# Fitting a minibinder to an Hfq-related surface

How does a small protein cover exposed hydrophobic rings while satisfying the charges beside them? That was the problem posed by our target, an Hfq-related domain-containing protein from Synechococcales.

The target sequence: MEPSSFDPSLPSIRLLQTWIREKKILSLELSEGRRLIGVLIWQDQHCLALQPSDSDDPVLISRSAMLLVRPLPRGL

The starting 78-residue minibinder: SKRREIIKKLILKYFKIIGENPDDNEIIDKVIDKLIELRELSEGEDKEIVHDALLFLASGPPFGISIEEYYNEFIAKR

Modelled complex:
């Protein structure tokens, strides 16, 4: 059991859960300046599942690979 | 046990509130707070049952499973 990384009592998990519910468009920054944009559709202990608008398939991102996750600030 | 049945009934009650208010962040946050409190008041397997319900809600959930469907398949039988 790994409650510290995926525990609903954590504010970060609560916020991500809210963003999933709202279908918020997120920008995720990975190493080396790589950035992904999409809707967060689900999460589990190890991953976020991001759905880009230009693909039928979600992208699974390891929680350990993310540097920054934020809503896209303009309704872009 | 009787305590377990009470806990399962509470989980179902809270799941129904979420299902009836799927876009109301305030109500959903309050339900999550209540489930966290229930988890902290529970012991042993009962605590794990409440924890699993919380993890399901936090997951999103994947694959289009409804919260009532999850309850019937994975909570009610425990």
């Amino acid at each position: 059991m790994e409650p510290s990384s995926f525990d609903p009592s954590l504010p970060s998990i609560r916020l991500l859960q809210t963003w999933i519910r709202e279908k918020k468009i997120l920008s995720l920054e990975l190493s080396e300046g790589r950035r992904l944009i999409g809707v967060l559709i689900w999460q589990d202990q190890h991953c976020l599942a991001l759905q880009p608008s230009d693909s039928d398939d979600p992208v699974l991102i390891s929680r350990s690979a993310m540097l920054l996750v934020r809503p896209l600030p303009r309704g872009l | 046990s009787k305590r377990r049945e009470i806990i399962k009934k509470l989980i179902l009650k809270y799941f129904k509130i979420i299902g009836e208010n799927p876009d109301d962040n305030e109500i959903i946050d309050k339900v999550i707070d209540k489930l966290i409190e229930l988890r902290e008041l529970s012991e042993g397997e009962d605590k794990e049952i409440v924890h699993d319900a919380l993890l399901f809600l936090a997951s999103g959930p994947p694959f289009g499973i409804s919260i009532e469907e999850y309850y019937n398949e994975f909570i009610a039988k425990r």

The site combined a target loop carrying Phe6, Asp7 and Pro8, a helix presenting Arg14, Gln17 and Arg21, and a strand bearing Trp42 and Gln43. Each round compared a variant with the current lead, the best design so far. No experiment stood behind these structures or affinities; all were predictions.

## Binder helix 3

We began with Ala58Ser. The binder's alanine rested against target Phe6 and Pro8, and its backbone hydrogen-bonded to target Gln43. Here's what the substitution did: it lowered predicted affinity. No reliable pose emerged, but a hydroxyl may have been too bulky or polar for that spot.

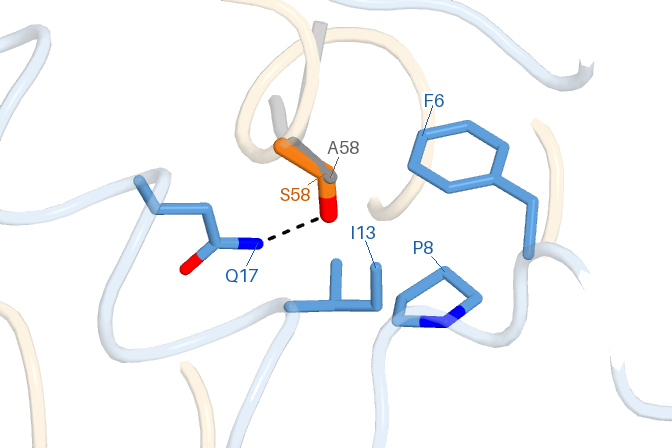
Ala58Ser, with the old side chain gray, the new one orange, and target Phe6, Pro8, Ile13 and Gln17 blue. Dashes in these pictures mark polar contacts in a single prediction; some don't hold up in repeat predictions, and the text doesn't count them.

Ser59Leu changed a residue that shared a backbone-to-backbone hydrogen bond with target Gln43. When the binder carried it, modelled affinity fell. Leucine kept that bond and reached target Phe6 and Asp44, while binder Leu55 lost target Pro8. Perhaps the larger side chain shifted the helix.

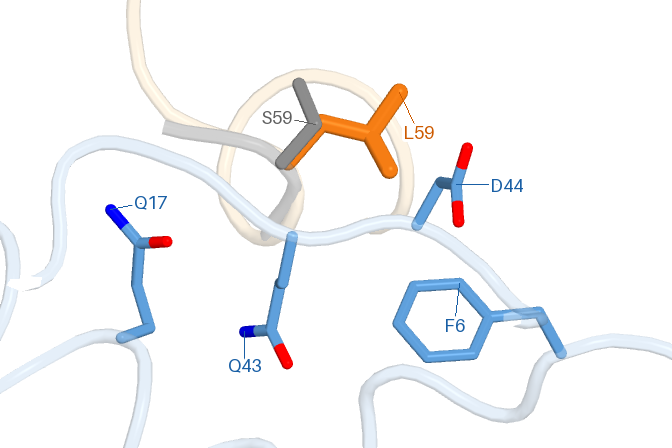
Ser59Leu beside target Phe6, Gln17, Gln43 and Asp44.

Ala58Glu and Ser59Gln changed both of those partners of target Gln43 together. The pair versus the current lead, in predicted binding: a large advantage to the lead. The variant could not be placed confidently; long polar side chains plausibly obstructed the close approach of the backbones.

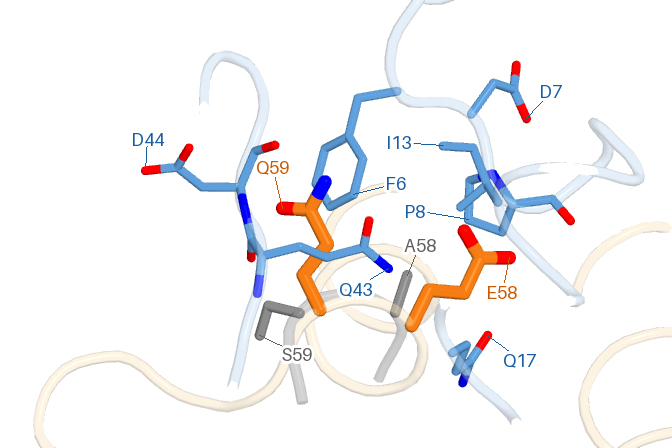
Ala58Glu and Ser59Gln laid onto the earlier design's pose, near target Phe6, Pro8, Gln17 and Gln43.

Leu57Ala shortened a residue whose backbone hydrogen-bonded to target Gln17. The substitution sharply reduced computed affinity and left the pose uncertain. Alanine can make the same backbone bond, so leucine's side chain may have supported the binder's own fold.

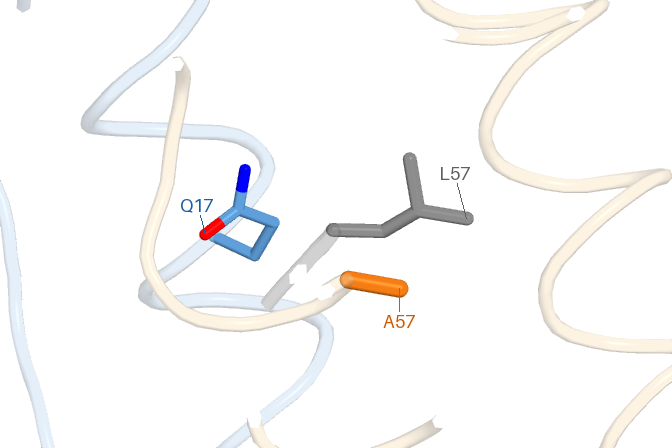
Leu57Ala beside target Gln17.

## The binder's tail and the loop before helix 2

Arg78Lys altered the binder's terminal residue, which had no lasting target contact. With lysine there, expected affinity dropped. Lysine found no steady partner either, and although binder Ser59 gained a hydrogen bond to the backbone of target Gln43, the contacts did not explain the loss.

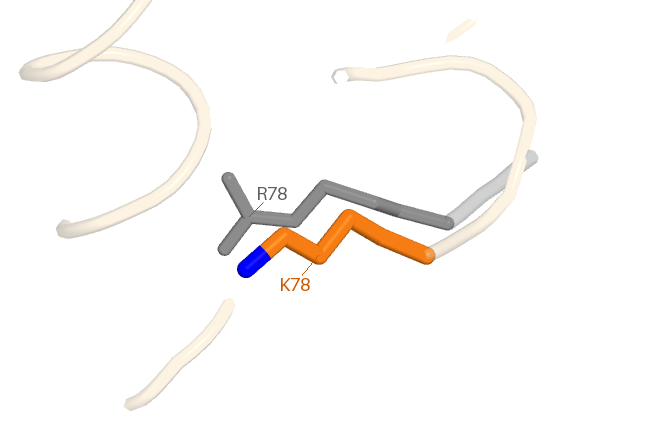
Arg78Lys, with no target residue close enough to draw.

Pro22Thr replaced a binder loop residue that only grazed target Arg21. Against the current lead, predicted binding was roughly a tie, so proline stayed. Threonine made no persistent contact. Binder His51 gained target Pro8, perhaps offsetting the lost links from binder Asn25 to target Arg21 and binder Arg39 to target Asp7.

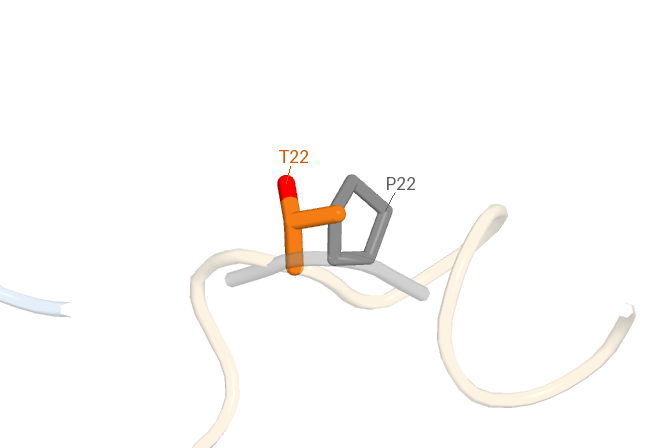
Pro22Thr, with no target residue within drawing range.

## Across the target's helix, loop and strand

Ile28Leu and Leu55Phe came together. Ile28 had leaned on target Arg21, and Leu55 on target Phe6 and Pro8. The pair left modelled affinity about unchanged and was not kept. Leu28 added target Gln17, Phe55 traded target Pro8 for Asp44, and binder Leu57 lost its bond to Gln17. Gains and losses may have cancelled.

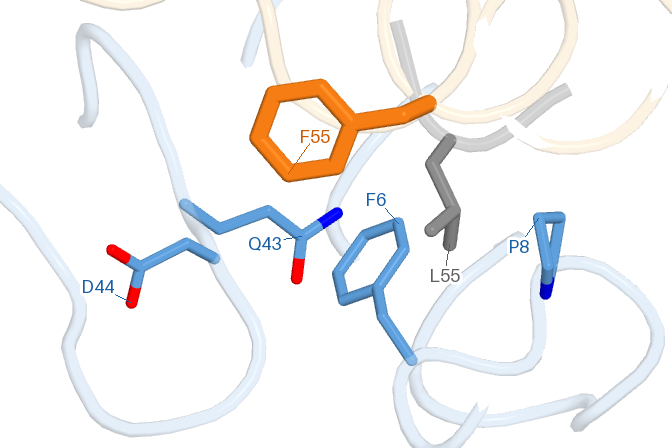
Leu55Phe beside target Phe6, Pro8, Gln43 and Asp44.

Asp29Pro and Arg39Met replaced the salt-bridge partners of target Arg14 and Asp7, respectively; Asp29 also bonded to Arg14 through its backbone. With both in place, predicted affinity fell steeply, and no dependable pose appeared. Lost charge pairing or a proline disrupting helix 2 could have been responsible.

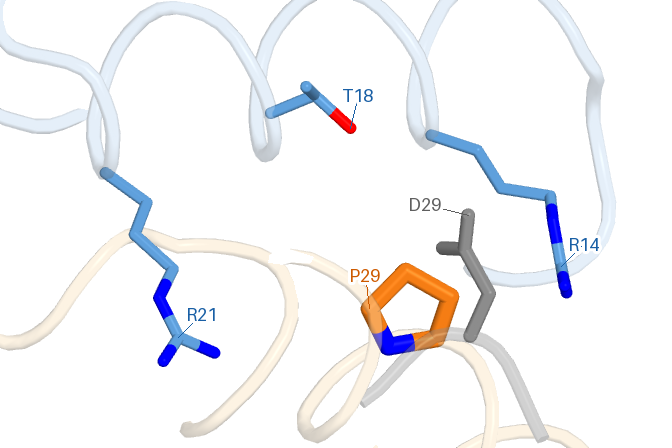
Asp29Pro beside target Arg14, Thr18 and Arg21.

Pro61Asn changed a binder loop residue that just brushed target Trp42. Variant versus current lead, in computed binding: advantage to the variant, and Asn61 was carried forward. Asparagine had no steady target partner, though binder His51 now touched target Pro8. A more flexible loop may have helped helix 3 settle, but the contacts offered no clear explanation.

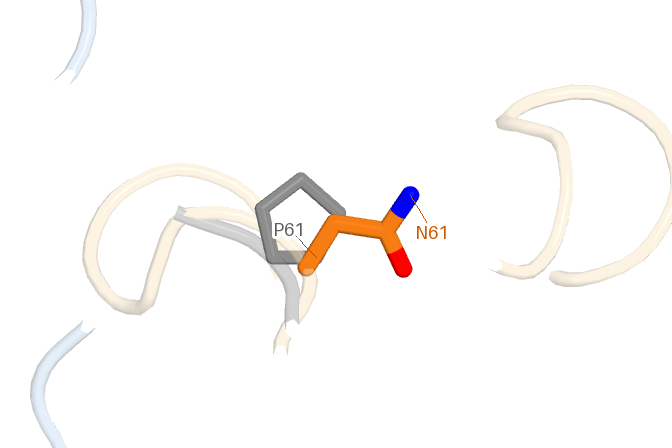
Pro61Asn, with no target residue near enough to show.

Ile32Trp and Asp33Trp both faced target Arg14, where isoleucine had packed and aspartate had formed a salt bridge. Here's what they did to the new lead: they greatly lowered predicted affinity. Both rings lay against Arg14, and Trp32 also reached target Pro8 and Gln17, hydrogen-bonding to the Pro8 backbone. Yet the salt bridge vanished, as did the backbone bonds from binder Asp29 and Leu57. Bulk apparently displaced useful polar interactions.

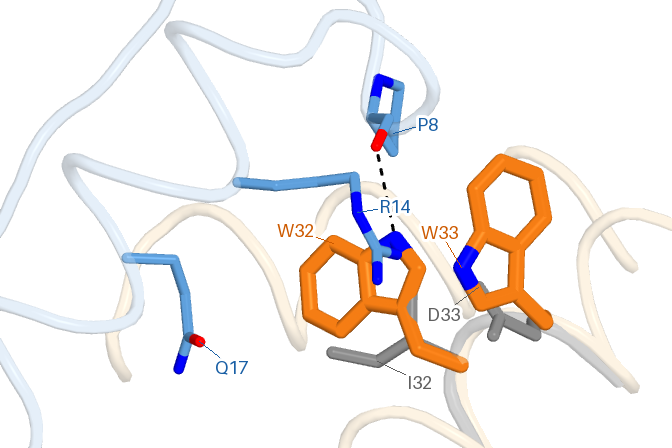
Ile32Trp and Asp33Trp beside target Pro8, Arg14 and Gln17.

Asp24Asn and Lys30Ser neutralized binder residues with no regular target partners. When the binder carried them, expected affinity held about steady, and the lead stayed. Neither replacement engaged the target, suggesting that these positions mattered little to the interface.

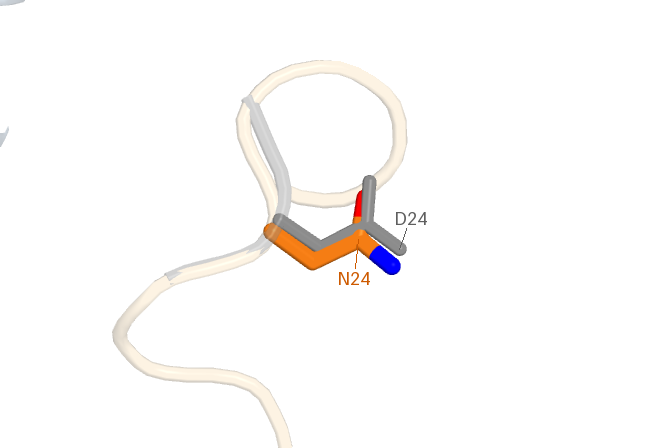
Asp24Asn, with no target residue close enough to appear.

Ile28Asp and Pro62Leu altered residues resting on target Arg21 and Trp42, respectively. Set against the current lead, they came out far behind in predicted binding. Both contacts survived, and Asp28 even added a salt bridge to Arg21, so the contacts left the result unexplained. Desolvating a carboxylate or loosening the loop might have been costly.

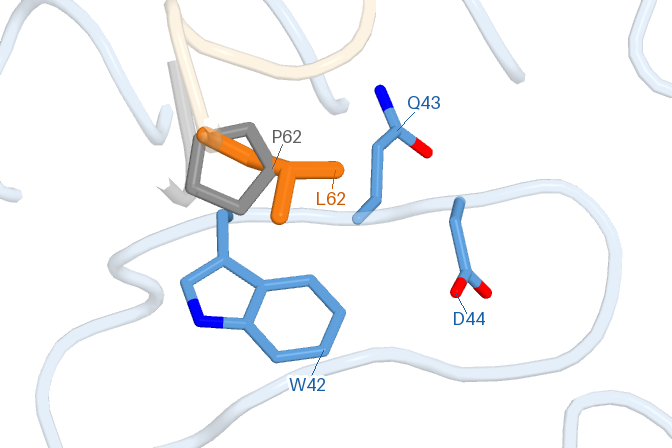
Pro62Leu beside target Trp42, Gln43 and Asp44.

## Around target Pro8 and Gln17

Ala58Thr enlarged the alanine that, in this lead, touched target Phe6 and bonded through its backbone to target Gln43. The substitution cut modelled affinity sharply. Threonine kept the bond but lay against target Pro8 and Gln17 instead of Phe6. Together with the serine result, this suggested a tight space suited to a plain methyl group.

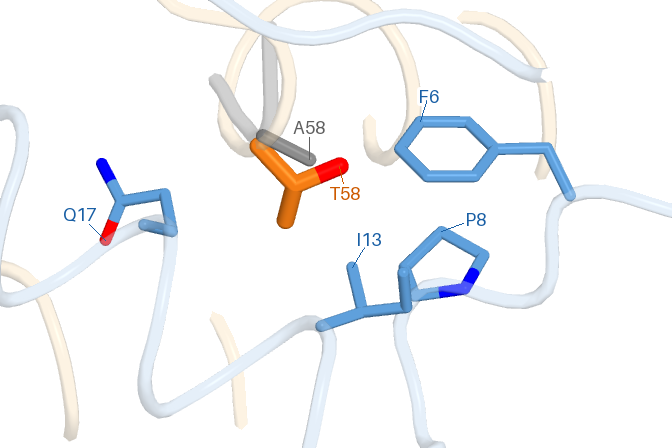
Ala58Thr among target Phe6, Pro8, Ile13 and Gln17.

Ile28Lys and Leu57Ile changed a packing partner of target Arg21 and a backbone partner of target Gln17. With this pair, computed affinity plunged, and the binder's placement was unresolved. Lysine may have repelled Arg21, or the beta-branched isoleucine may have strained helix 3.

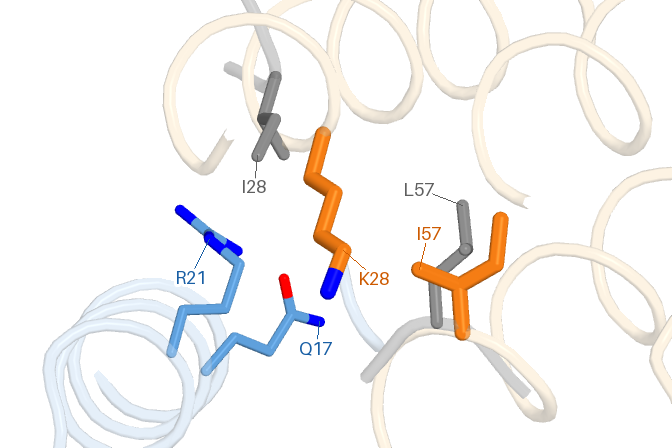
Ile28Lys and Leu57Ile beside target Gln17 and Arg21.

Ile32Met arrived with Leu41Lys. Binder Ile32 had touched only target Arg14, and binder Leu41 had no stable target contact. The pair versus the current lead, in predicted binding: a large advantage to the variant, and both were carried forward. Met32 spanned target Pro8, Arg14 and Gln17, and binder Ile36 gained Pro8, although binder His51 left Pro8 and binder Asp29 lost a salt bridge to target Arg21. Lys41 found no target partner, so methionine's flexible reach seemed the likelier cause, though neither substitution was tested alone.

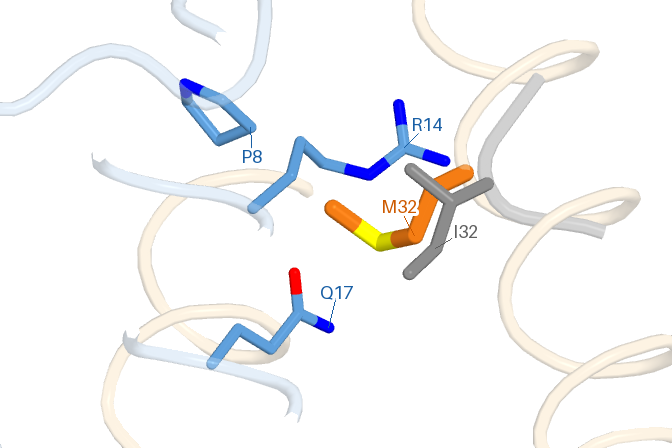
Ile32Met beside target Pro8, Arg14 and Gln17.

Arg39Met and Ala58Thr followed. Arg39 had paired with target Asp7, while Ala58 met target Phe6, Pro8 and Gln43. Here's what the combination did: it greatly weakened predicted binding. Met39 lost the salt bridge, Thr58 pressed on target Phe6, Ile13 and Gln17, and binder Met32 lost its packing. Threonine's earlier showing suggested that it bore at least part of the blame.

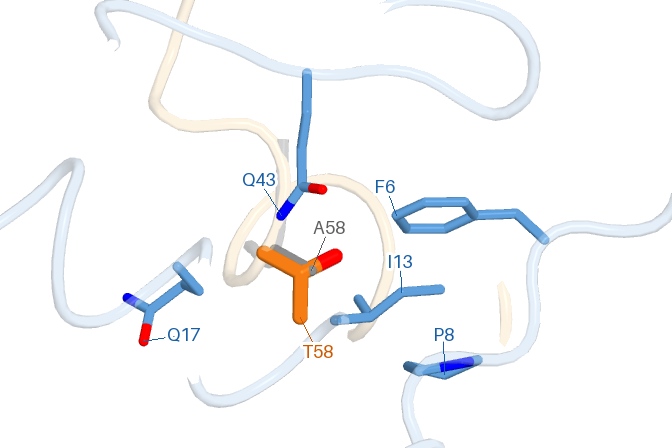
Ala58Thr among target Phe6, Pro8, Ile13, Gln17 and Gln43.

Met32Ile and Glu40Asp changed the methionine spanning target Pro8, Arg14 and Gln17, plus a glutamate without steady target contact. When the binder carried both, modelled affinity fell a long way. Ile32 reached only Arg14, Asp40 stayed unengaged, and binder Ile36 and Ala58 lost Pro8. Since binder Lys41 remained, this strengthened the case for methionine without isolating it.

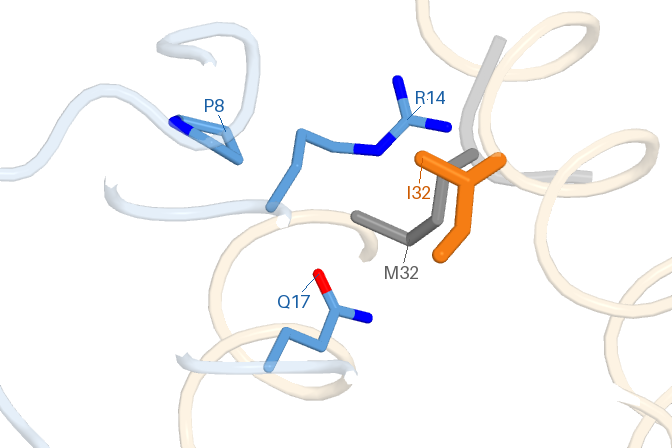
Met32Ile beside target Pro8, Arg14 and Gln17.

Met32Glu changed that same spanning residue alone. In predicted binding, the advantage went to the current lead. Glutamate formed a salt bridge with target Arg14 and a hydrogen bond to target Gln17, but neither it nor binder Ile36 covered target Pro8. The polar bonds apparently did not repay the lost packing.

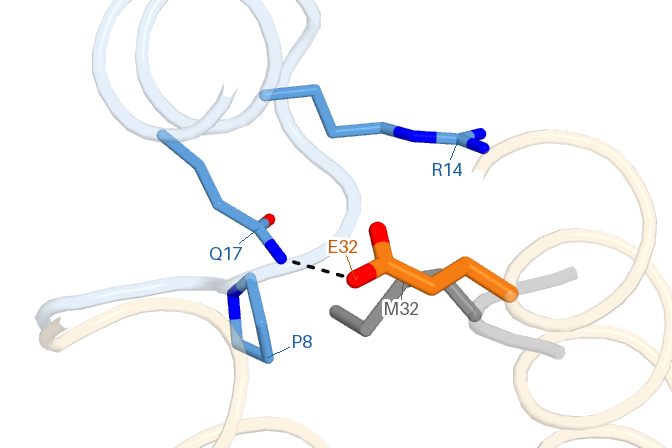
Met32Glu beside target Pro8, Arg14 and Gln17.

## The whole interface

The best design carried Ile32Met, Leu41Lys and Pro61Asn. Its predicted binding was far better than the start's, with a confidently modelled interface.

Its sequence: SKRREIIKKLILKYFKIIGENPDDNEIIDKVMDKLIELREKSEGEDKEIVHDALLFLASGNPFGISIEEYYNEFIAKR

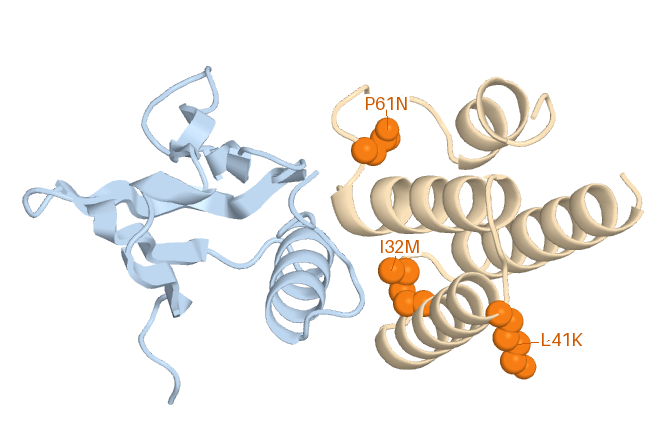
The final complex, with the target pale blue, the binder pale orange, and the side chains changed by Ile32Met, Leu41Lys and Pro61Asn as orange spheres.

So what did this target want? On binder helix 2, the predictions favored a flexible, nonpolar methionine at 32, lying across target Pro8, Arg14 and Gln17, with Ile36 alongside. Around it they retained aspartates at 29 and 33 for target Arg14, arginine at 39 for target Asp7, and an aliphatic residue at 28 for target Arg21, although those positions were only changed in pairs.

On helix 3 and the loop beyond, they favored leucine at 57 and small residues, Ala58 and Ser59, where the backbone approached target Gln43. Hydrophobic binder residues at 55 and 62 covered target Phe6 and Trp42. What they disfavored was anything tried in place of alanine at 58, leucine at 59, and combinations bringing charge to 28, proline to 29 or tryptophans to 32 and 33.